# Interface mutations in a minibinder against ribosomal silencing factor RsfS

The target is the ribosomal silencing factor RsfS from Gemmatimonadota, and the binder is a 66-residue helical miniprotein.

Target sequence: MSRVRGGTIHDGSEEHVAQAREKHEPEHLERPEEVTVAVDAALERNARQSVLLDLRGVSDATDWFLIASGDSDTHARAIADNLIDRLREAGYRPAGVEGKGAGNWILLDYITLVIHIFLPRVRDYYDLERLWGDAPALAIE

Starting binder sequence: GRAEKRKAIRELFLQLVSEFNKAIDAGKSEREVIKVMTEYQYKIAKKAGDSPKKLEEYKAKLKELQ

Here is the predicted structure of the unmutated complex.
Amino acid sequence: MSRVRGGTIHDGSEEHVAQAREKHEPEHLERPEEVTVAVDAALERNARQSVLLDLRGVSDATDWFLIASGDSDTHARAIADNLIDRLREAGYRPAGVEGKGAGNWILLDYITLVIHIFLPRVRDYYDLERLWGDAPALAIE
Amino acid sequence: GRAEKRKAIRELFLQLVSEFNKAIDAGKSEREVIKVMTEYQYKIAKKAGDSPKKLEEYKAKLKELQ
């Protein structure tokens, strides 16, 4: 079941959103399959506080960051494992994997998508979202 | 070209995560861990072509962490 495909119409909530919405949901047509698969895989394993950053036109580092938290090193590894499995099923293999053994900070490099899975304390230290605060961000439930 | 620059930046992120985990495993202090992270933030920002102001912020933070 895909969370990102729940809506039948684009219903932009009007709850006092500023003219330039800081967090908006990218149109499904504009989101690559790889990113959609990754978002769904993170949700399948109850990743916490997941955020998708659209870096296109903002940074040369990559096209997308997916940033998520696990409750424990075991949970973070389970999220990472499901991401790798689901992306492989869709035909995508990582160019790099780092930190999966320790589970404090796991990075999955899919070239145009870079996935960060943190323990919450580590996420607070690094403050990645602030460093890339110019990028459109979507909170993933 | 651009593809090679982006690859270099992604490799810096992989190195950062590796060095972070090594520092944690070695029992390094919070200050030393933050220093490692800031060193890589500077390298990444420089490679990505971030503004001179942002680069100076990282340099100042590194000096403070000495």
């Amino acid at each position: 079941m895909s969370r990102v495909r729940g809506g039948t119409i684009h219903d932009g909530s009007e709850e006092h959103v500023a003219q330039a919405r800081e967090k908006h949901e990218p149109e499904h047509l504009e989101r690559p399959e790889e990113v959609t698969v990754a978002v769904d895989a993170a949700l399948e394993r109850n990743a916490r506080q997941s955020v998708l950053l659209d870096l296109r036109g903002v940074s040369d580092a990559t096209d997308w960051f997916l940033i998520a938290s696990g409750d424990s090193d075991t949970h973070a590894r389970a999220i990472a494992d499901n991401l790798i499995d689901r992306l492989r099923e869709a035909g995508y293999r990582p160019a790099g994997v780092e930190g999966k053994g320790a589970g404090n900070w796991i990075l999955l490099d899919y070239i145009t998508l870079v996935i960060h899975i943190f323990l919450p304390r580590v996420r607070d230290y690094y403050d990645l979202e602030r460093l890339w605060g110019d990028a459109p961000a979507l909170a993933i439930e | 070209g651009r593809a090679e620059k982006r690859k270099a930046i992604r490799e810096l992120f992989l190195q950062l995560v590796s060095e972070f985990n090594k520092a944690i495993d070695a029992g390094k202090s919070e200050r030393e861990v933050i220093k490692v992270m800031t060193e890589y933030q500077y390298k990444i920002a420089k490679k990505a072509g971030d503004s001179p102001k942002k680069l100076e912020e990282y340099k100042a933070k590194l000096k403070e962490l000495q």

The site on the target spans an acidic loop (D60 to D63), a sheet bearing E98, W105, L107 and D109, and a helical region containing Y125, Y126 and L131. Binder helix 1 runs across the loop and sheet, while helices 2 and 3 meet the helical region. Each round mutates the best design so far, called the incumbent. All structures and outcomes are computational predictions, untested by experiment.

## 1. L16D and S51N

With L16D in helix 1 and S51N in a loop, predicted binding is much stronger, and this variant becomes the incumbent. D16 keeps the leucine's contacts with target W105 and Y126 and adds a hydrogen bond to Y126, whose hydroxyl suits a carboxylate. N51 hydrogen-bonds to the backbone of target L131, where serine has no stable contact. Either mutation, or both, could be responsible.

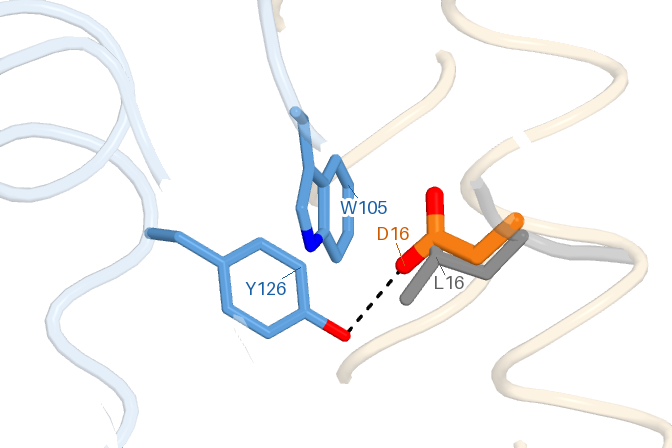
L16D beside W105 and Y126, with the old side chain in gray, the new one in orange and target residues in blue. Here and below, any dashes link polar atoms that lie close in one sampled model; the description keeps to bonds found in a majority of the models.

## 2. L14K

L14K, in helix 1, leaves predicted binding about the same and is not kept. Leucine rests against target G96, E98, L107 and D109, whereas lysine touches L107 and forms a salt bridge with D109. The new charge pair may offset the lost packing.

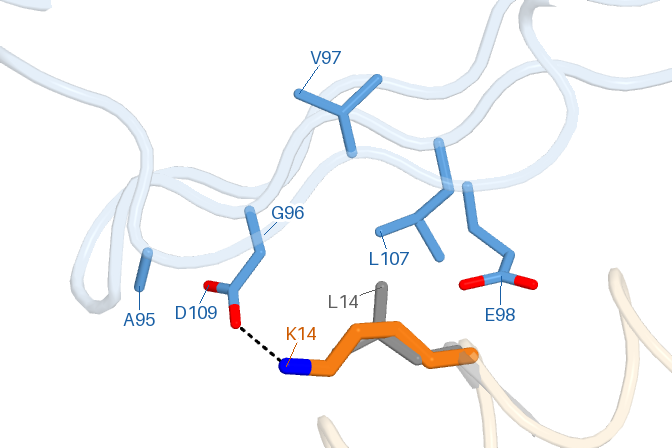
L14K with target G96, E98, L107 and D109.

## 3. V17N and D50R

The pair V17N and D50R underperforms the incumbent by a wide margin in silico. In helix 1, V17 sits against target E98, W105 and L107; asparagine loses L107 but hydrogen-bonds to the backbone of target G99 and W105. In the binder loop, R50 trades a hydrogen bond with target S59 for contact with W132 and a salt bridge to D134. Placing an amide on a largely nonpolar patch may cost more than these bonds return, although the two mutations are not separated.

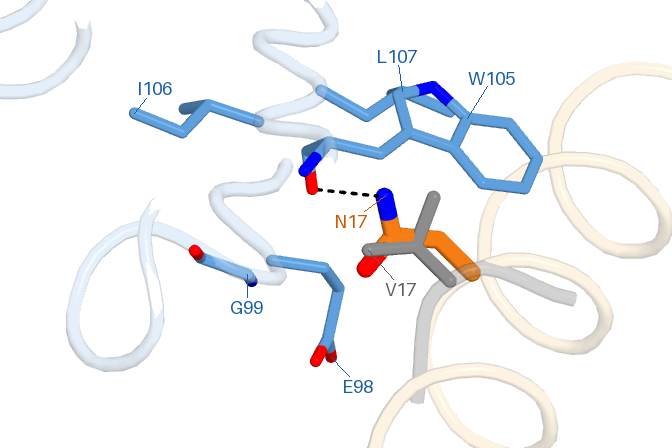
V17N with target E98, G99, W105 and L107.

## 4. I9Y and V17Y

Together, I9Y and V17Y in helix 1 are expected to hurt greatly, and the incumbent stays. Binder I9 normally meets target A61, and V17 lies on the sheet around target W105. The variant cannot be placed reliably on the target, so its contacts are unknown. One or both tyrosines may be too large for these spaces.

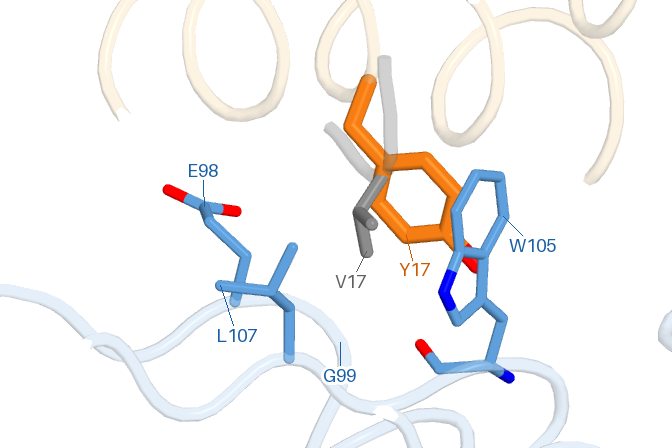
V17Y laid onto the earlier design's pose, with target E98, G99, W105 and L107.

## 5. L14N and M37W

Combining L14N in helix 1 with M37W in helix 2 makes predicted binding much weaker, and neither is retained. N14 touches only target E98, giving up G96, L107 and D109. W37 stays against target Y125 and Y126 but exchanges the methionine's W105 contact for V122. Lost packing on the sheet and the bulk of the indole are both plausible causes.

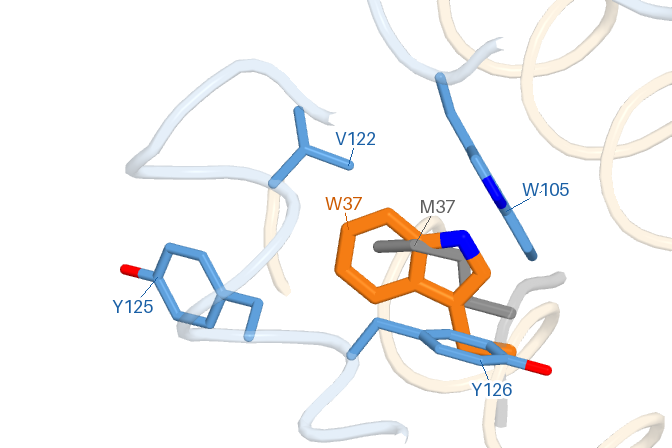
M37W with target W105, V122, Y125 and Y126.

## 6. I34F

I34F, in helix 2, performs on a par with the incumbent in silico and is set aside. Phenylalanine preserves the isoleucine's contact with target Y125 and also reaches R121. There appears to be room for a ring here, but little to gain from it.

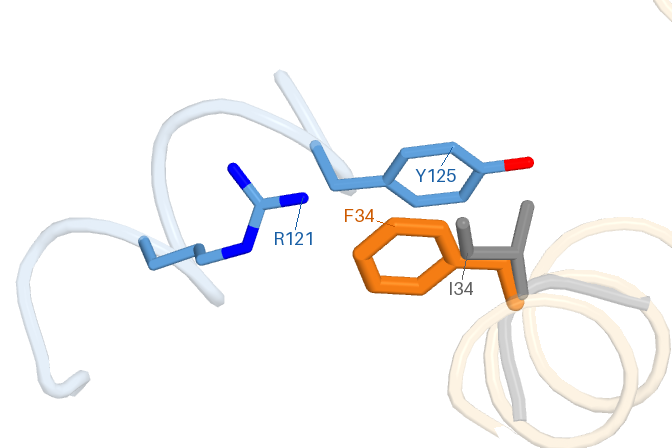
I34F with target R121 and Y125.

## 7. D16Q

D16Q, in helix 1, is expected to hurt, so aspartate stays. Glutamine still touches target W105 and Y126 and hydrogen-bonds to Y126. Nearby, binder F13 loses target Y126 and L128, and binder L14 loses E98, although binder S18 gains E98 and binder K54 bonds to the L131 backbone. A hydrogen bond alone thus seems insufficient; the shorter, charged aspartate may seat the helix better.

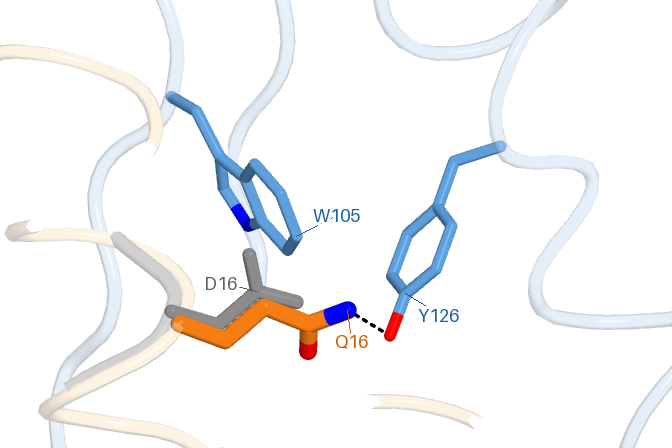
D16Q with target W105 and Y126.

## 8. N21Y

With N21Y in helix 1, predicted binding is essentially unchanged, and the incumbent stands. Asparagine only grazes target G99, A102, N104 and W105. Tyrosine lies against the first three and hydrogen-bonds to the backbone of N104 and W105. The contacts do not explain why this closer engagement brings no benefit.

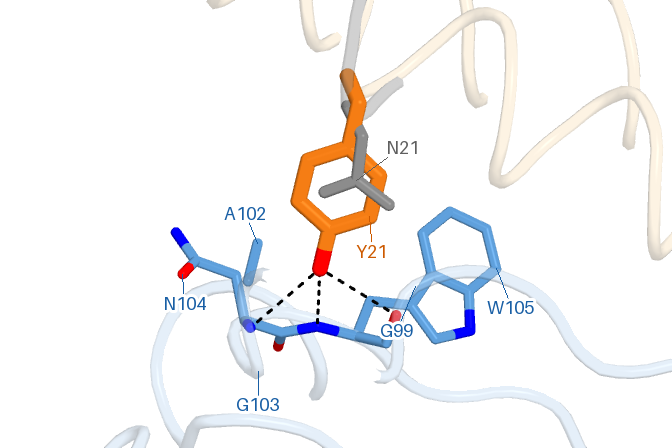
N21Y with target G99, A102, N104 and W105.

## 9. N21W

At the same position, N21W underperforms in silico and is dropped. In place of the asparagine's glancing contacts, tryptophan touches only target A102. Since tyrosine is tolerated, the difficulty is probably the broader indole, which may fit this target loop poorly and makes none of the tyrosine's backbone bonds.

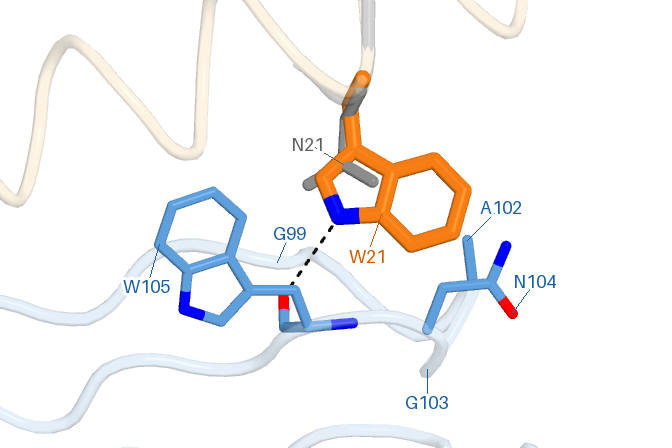
N21W with target G99, A102, N104 and W105.

## 10. R2A

R2A, at the start of helix 1, is expected neither to help nor to hurt, and is not adopted. Arginine forms a salt bridge with target D60, while alanine makes no lasting contact. The bridge may be dispensable because binder K5 and R6 also engage D60.

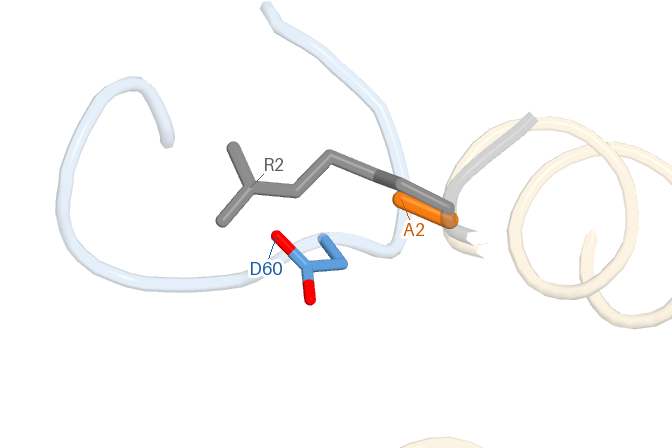
R2A with target D60.

## 11. V17M and K54G

For V17M in helix 1 with K54G in helix 3, predicted binding is far weaker, and both are discarded. Methionine touches the same target residues as valine: E98, W105 and L107. Glycine removes a like charge near target R130 but also the packing against L131. Elsewhere, binder R10 loses target I111 and V114 and binder L14 loses G96, although new polar contacts appear, including salt bridges to target D63 and E98. The longer methionine may displace helix 1, or glycine may loosen helix 3.

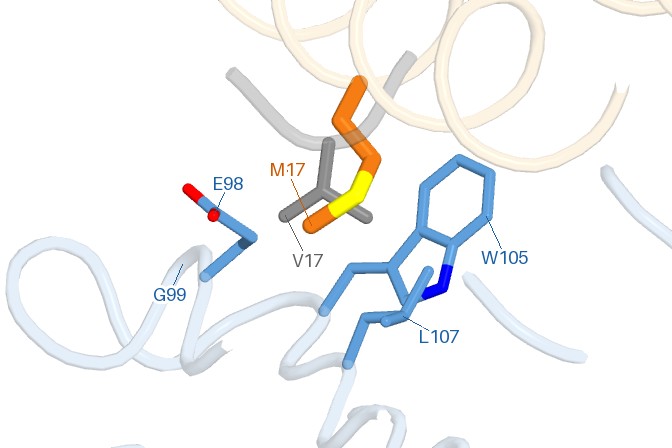
V17M with target E98, G99, W105 and L107.

## 12. R10K and E30L

R10K in helix 1 and E30L in helix 2 jointly underperform by a large margin in silico, leaving the incumbent in place. R10 forms a salt bridge with target D109 and lies along I111 and V114, whereas binder E30 only brushes target Y125. No dependable binding mode emerges for the variant. The arginine's richer contacts make it the likelier loss, since lysine keeps the charge without the flat guanidinium group, but E30L may contribute.

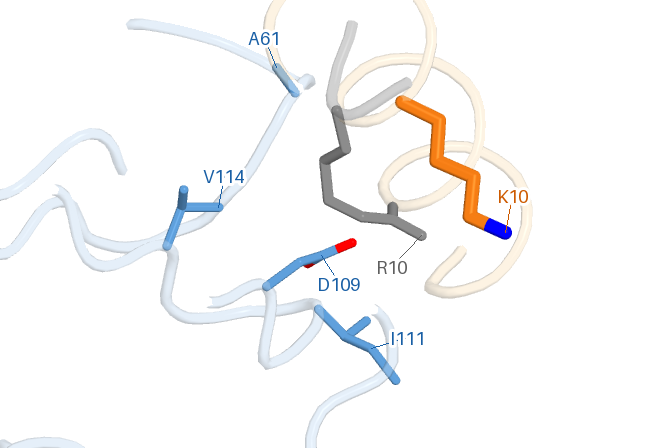
R10K with target A61, D109, I111 and V114.

## 13. F20T

F20T, in helix 1, outperforms the incumbent in silico and is carried forward. Phenylalanine touches target N104, W105 and V122, and threonine keeps only W105. Binder N21 now settles against target A102 and bonds to the N104 backbone, and binder S18 meets E98. Meanwhile, binder L14 loses target G96 and E98, and binder M37 loses W105. Removing the ring may let this end of the helix approach the target loop more closely.

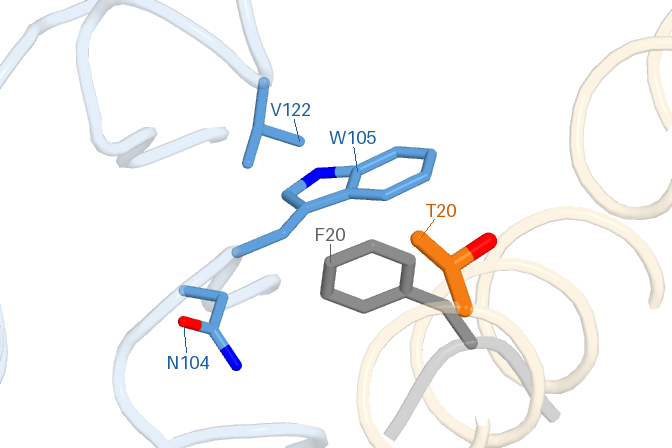
F20T with target N104, W105 and V122.

## 14. R2Y and L14H

R2Y and L14H, both in helix 1, leave predicted binding level with the new incumbent and are not kept. Y2 gives up the salt bridge to target D60. H14 retains the leucine's contact with target L107, adds G96, and hydrogen-bonds to E98 and D109. The effects could cancel, but rounds 2 and 10 suggest that both positions are fairly tolerant.

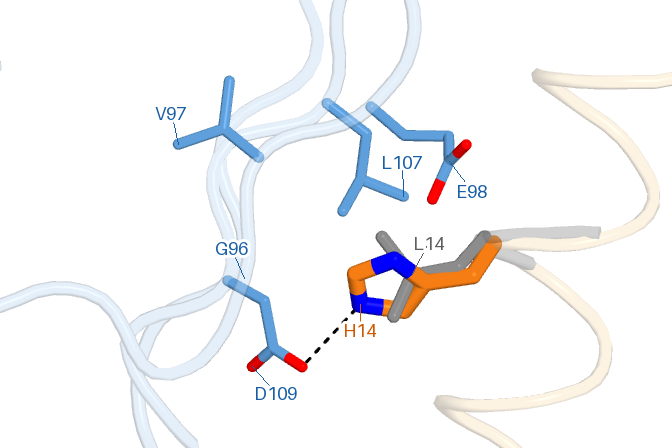
L14H with target G96, E98, L107 and D109.

## 15. I9Q

After I9Q in helix 1, predicted binding is weaker, so isoleucine remains. Both side chains touch target A61, but with glutamine, binder F13 loses target Y126 and binder K54 loses L131. The alanine methyl offers an amide no hydrogen-bonding partner, so a compact nonpolar residue probably sits better there.

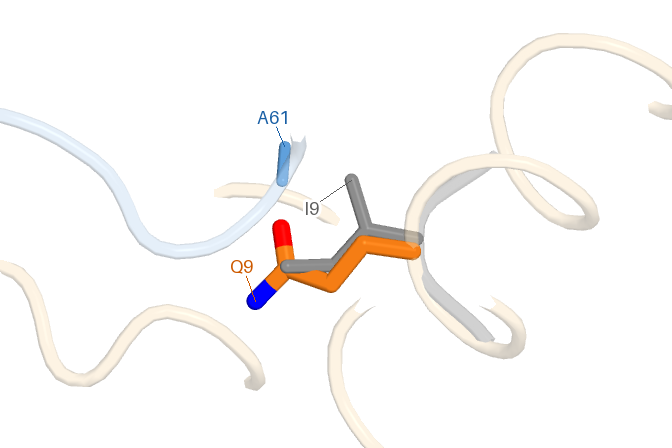
I9Q with target A61.

## 16. R6Q

R6Q, in helix 1, is expected to make little difference, and the incumbent is retained. Glutamine loses the arginine's salt bridge with target D63 and its contact with T62, yet still rests on D60 and bonds to its backbone. That backbone bond may matter more than the charge.

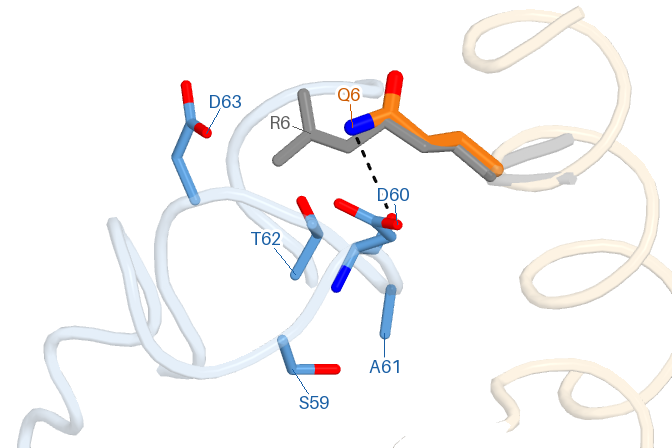
R6Q with target D60, T62 and D63.

## 17. F13M and K59E

F13M in helix 1 with K59E in helix 3 roughly matches the incumbent in silico and is not adopted. F13 is surrounded by target F65, L107, H116, Y126, L128 and W132, of which methionine keeps only F65. Binder position 59 has no persistent target contact with either side chain. The contacts do not account for so much packing being lost without penalty.

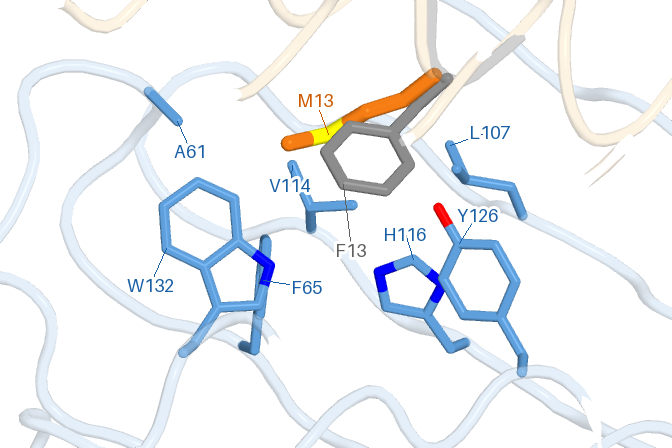
F13M with target F65, L107, H116, Y126 and W132.

## Final design and target preferences

The best design carries L16D, F20T and S51N. Its predicted binding is much stronger than that of the starting design, and its interface is modelled with confidence.

Final binder sequence: GRAEKRKAIRELFLQDVSETNKAIDAGKSEREVIKVMTEYQYKIAKKAGDNPKKLEEYKAKLKELQ

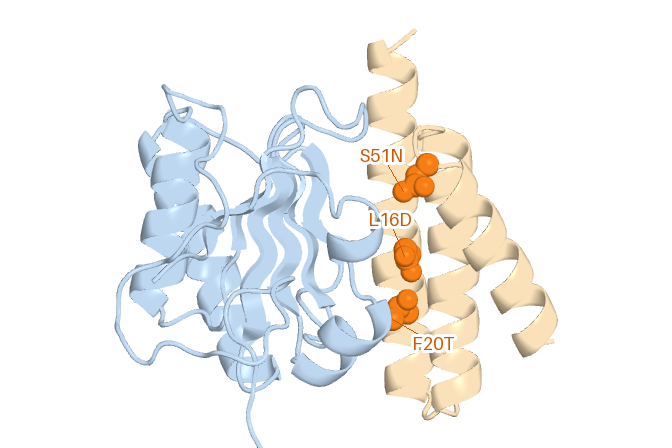
The final complex, with the target in pale blue, the binder in pale orange and side chains that differ from the start as orange spheres.

The predictions favor an interface carried by binder helix 1. They prefer a compact nonpolar residue at position 9 against target A61, aspartate over glutamine at 16 beside target Y126, and threonine over phenylalanine at 20 against target W105. Valine at 17 on the sheet, arginine at 10 opposite target D109 and methionine at 37 against the target's tyrosines also appear worth keeping, although that evidence comes from paired mutations. The contribution of binder N51 is unresolved, and its backbone bond is absent from the final interface.

Binder F13 fills a largely aromatic pocket, but methionine is tolerated there alongside K59E. Binder positions 2, 6, 14 and 34 also allow some variation, and extra contacts at 14, 21 or 34 bring no predicted gain.

The predictions argue against glutamine at binder positions 9 and 16, tryptophan at 21 and, less certainly, polar or larger residues at 17. Overall, they favor modestly sized side chains where helix 1 crosses target W105, with polar groups placed to meet target Y126 and the backbone around N104.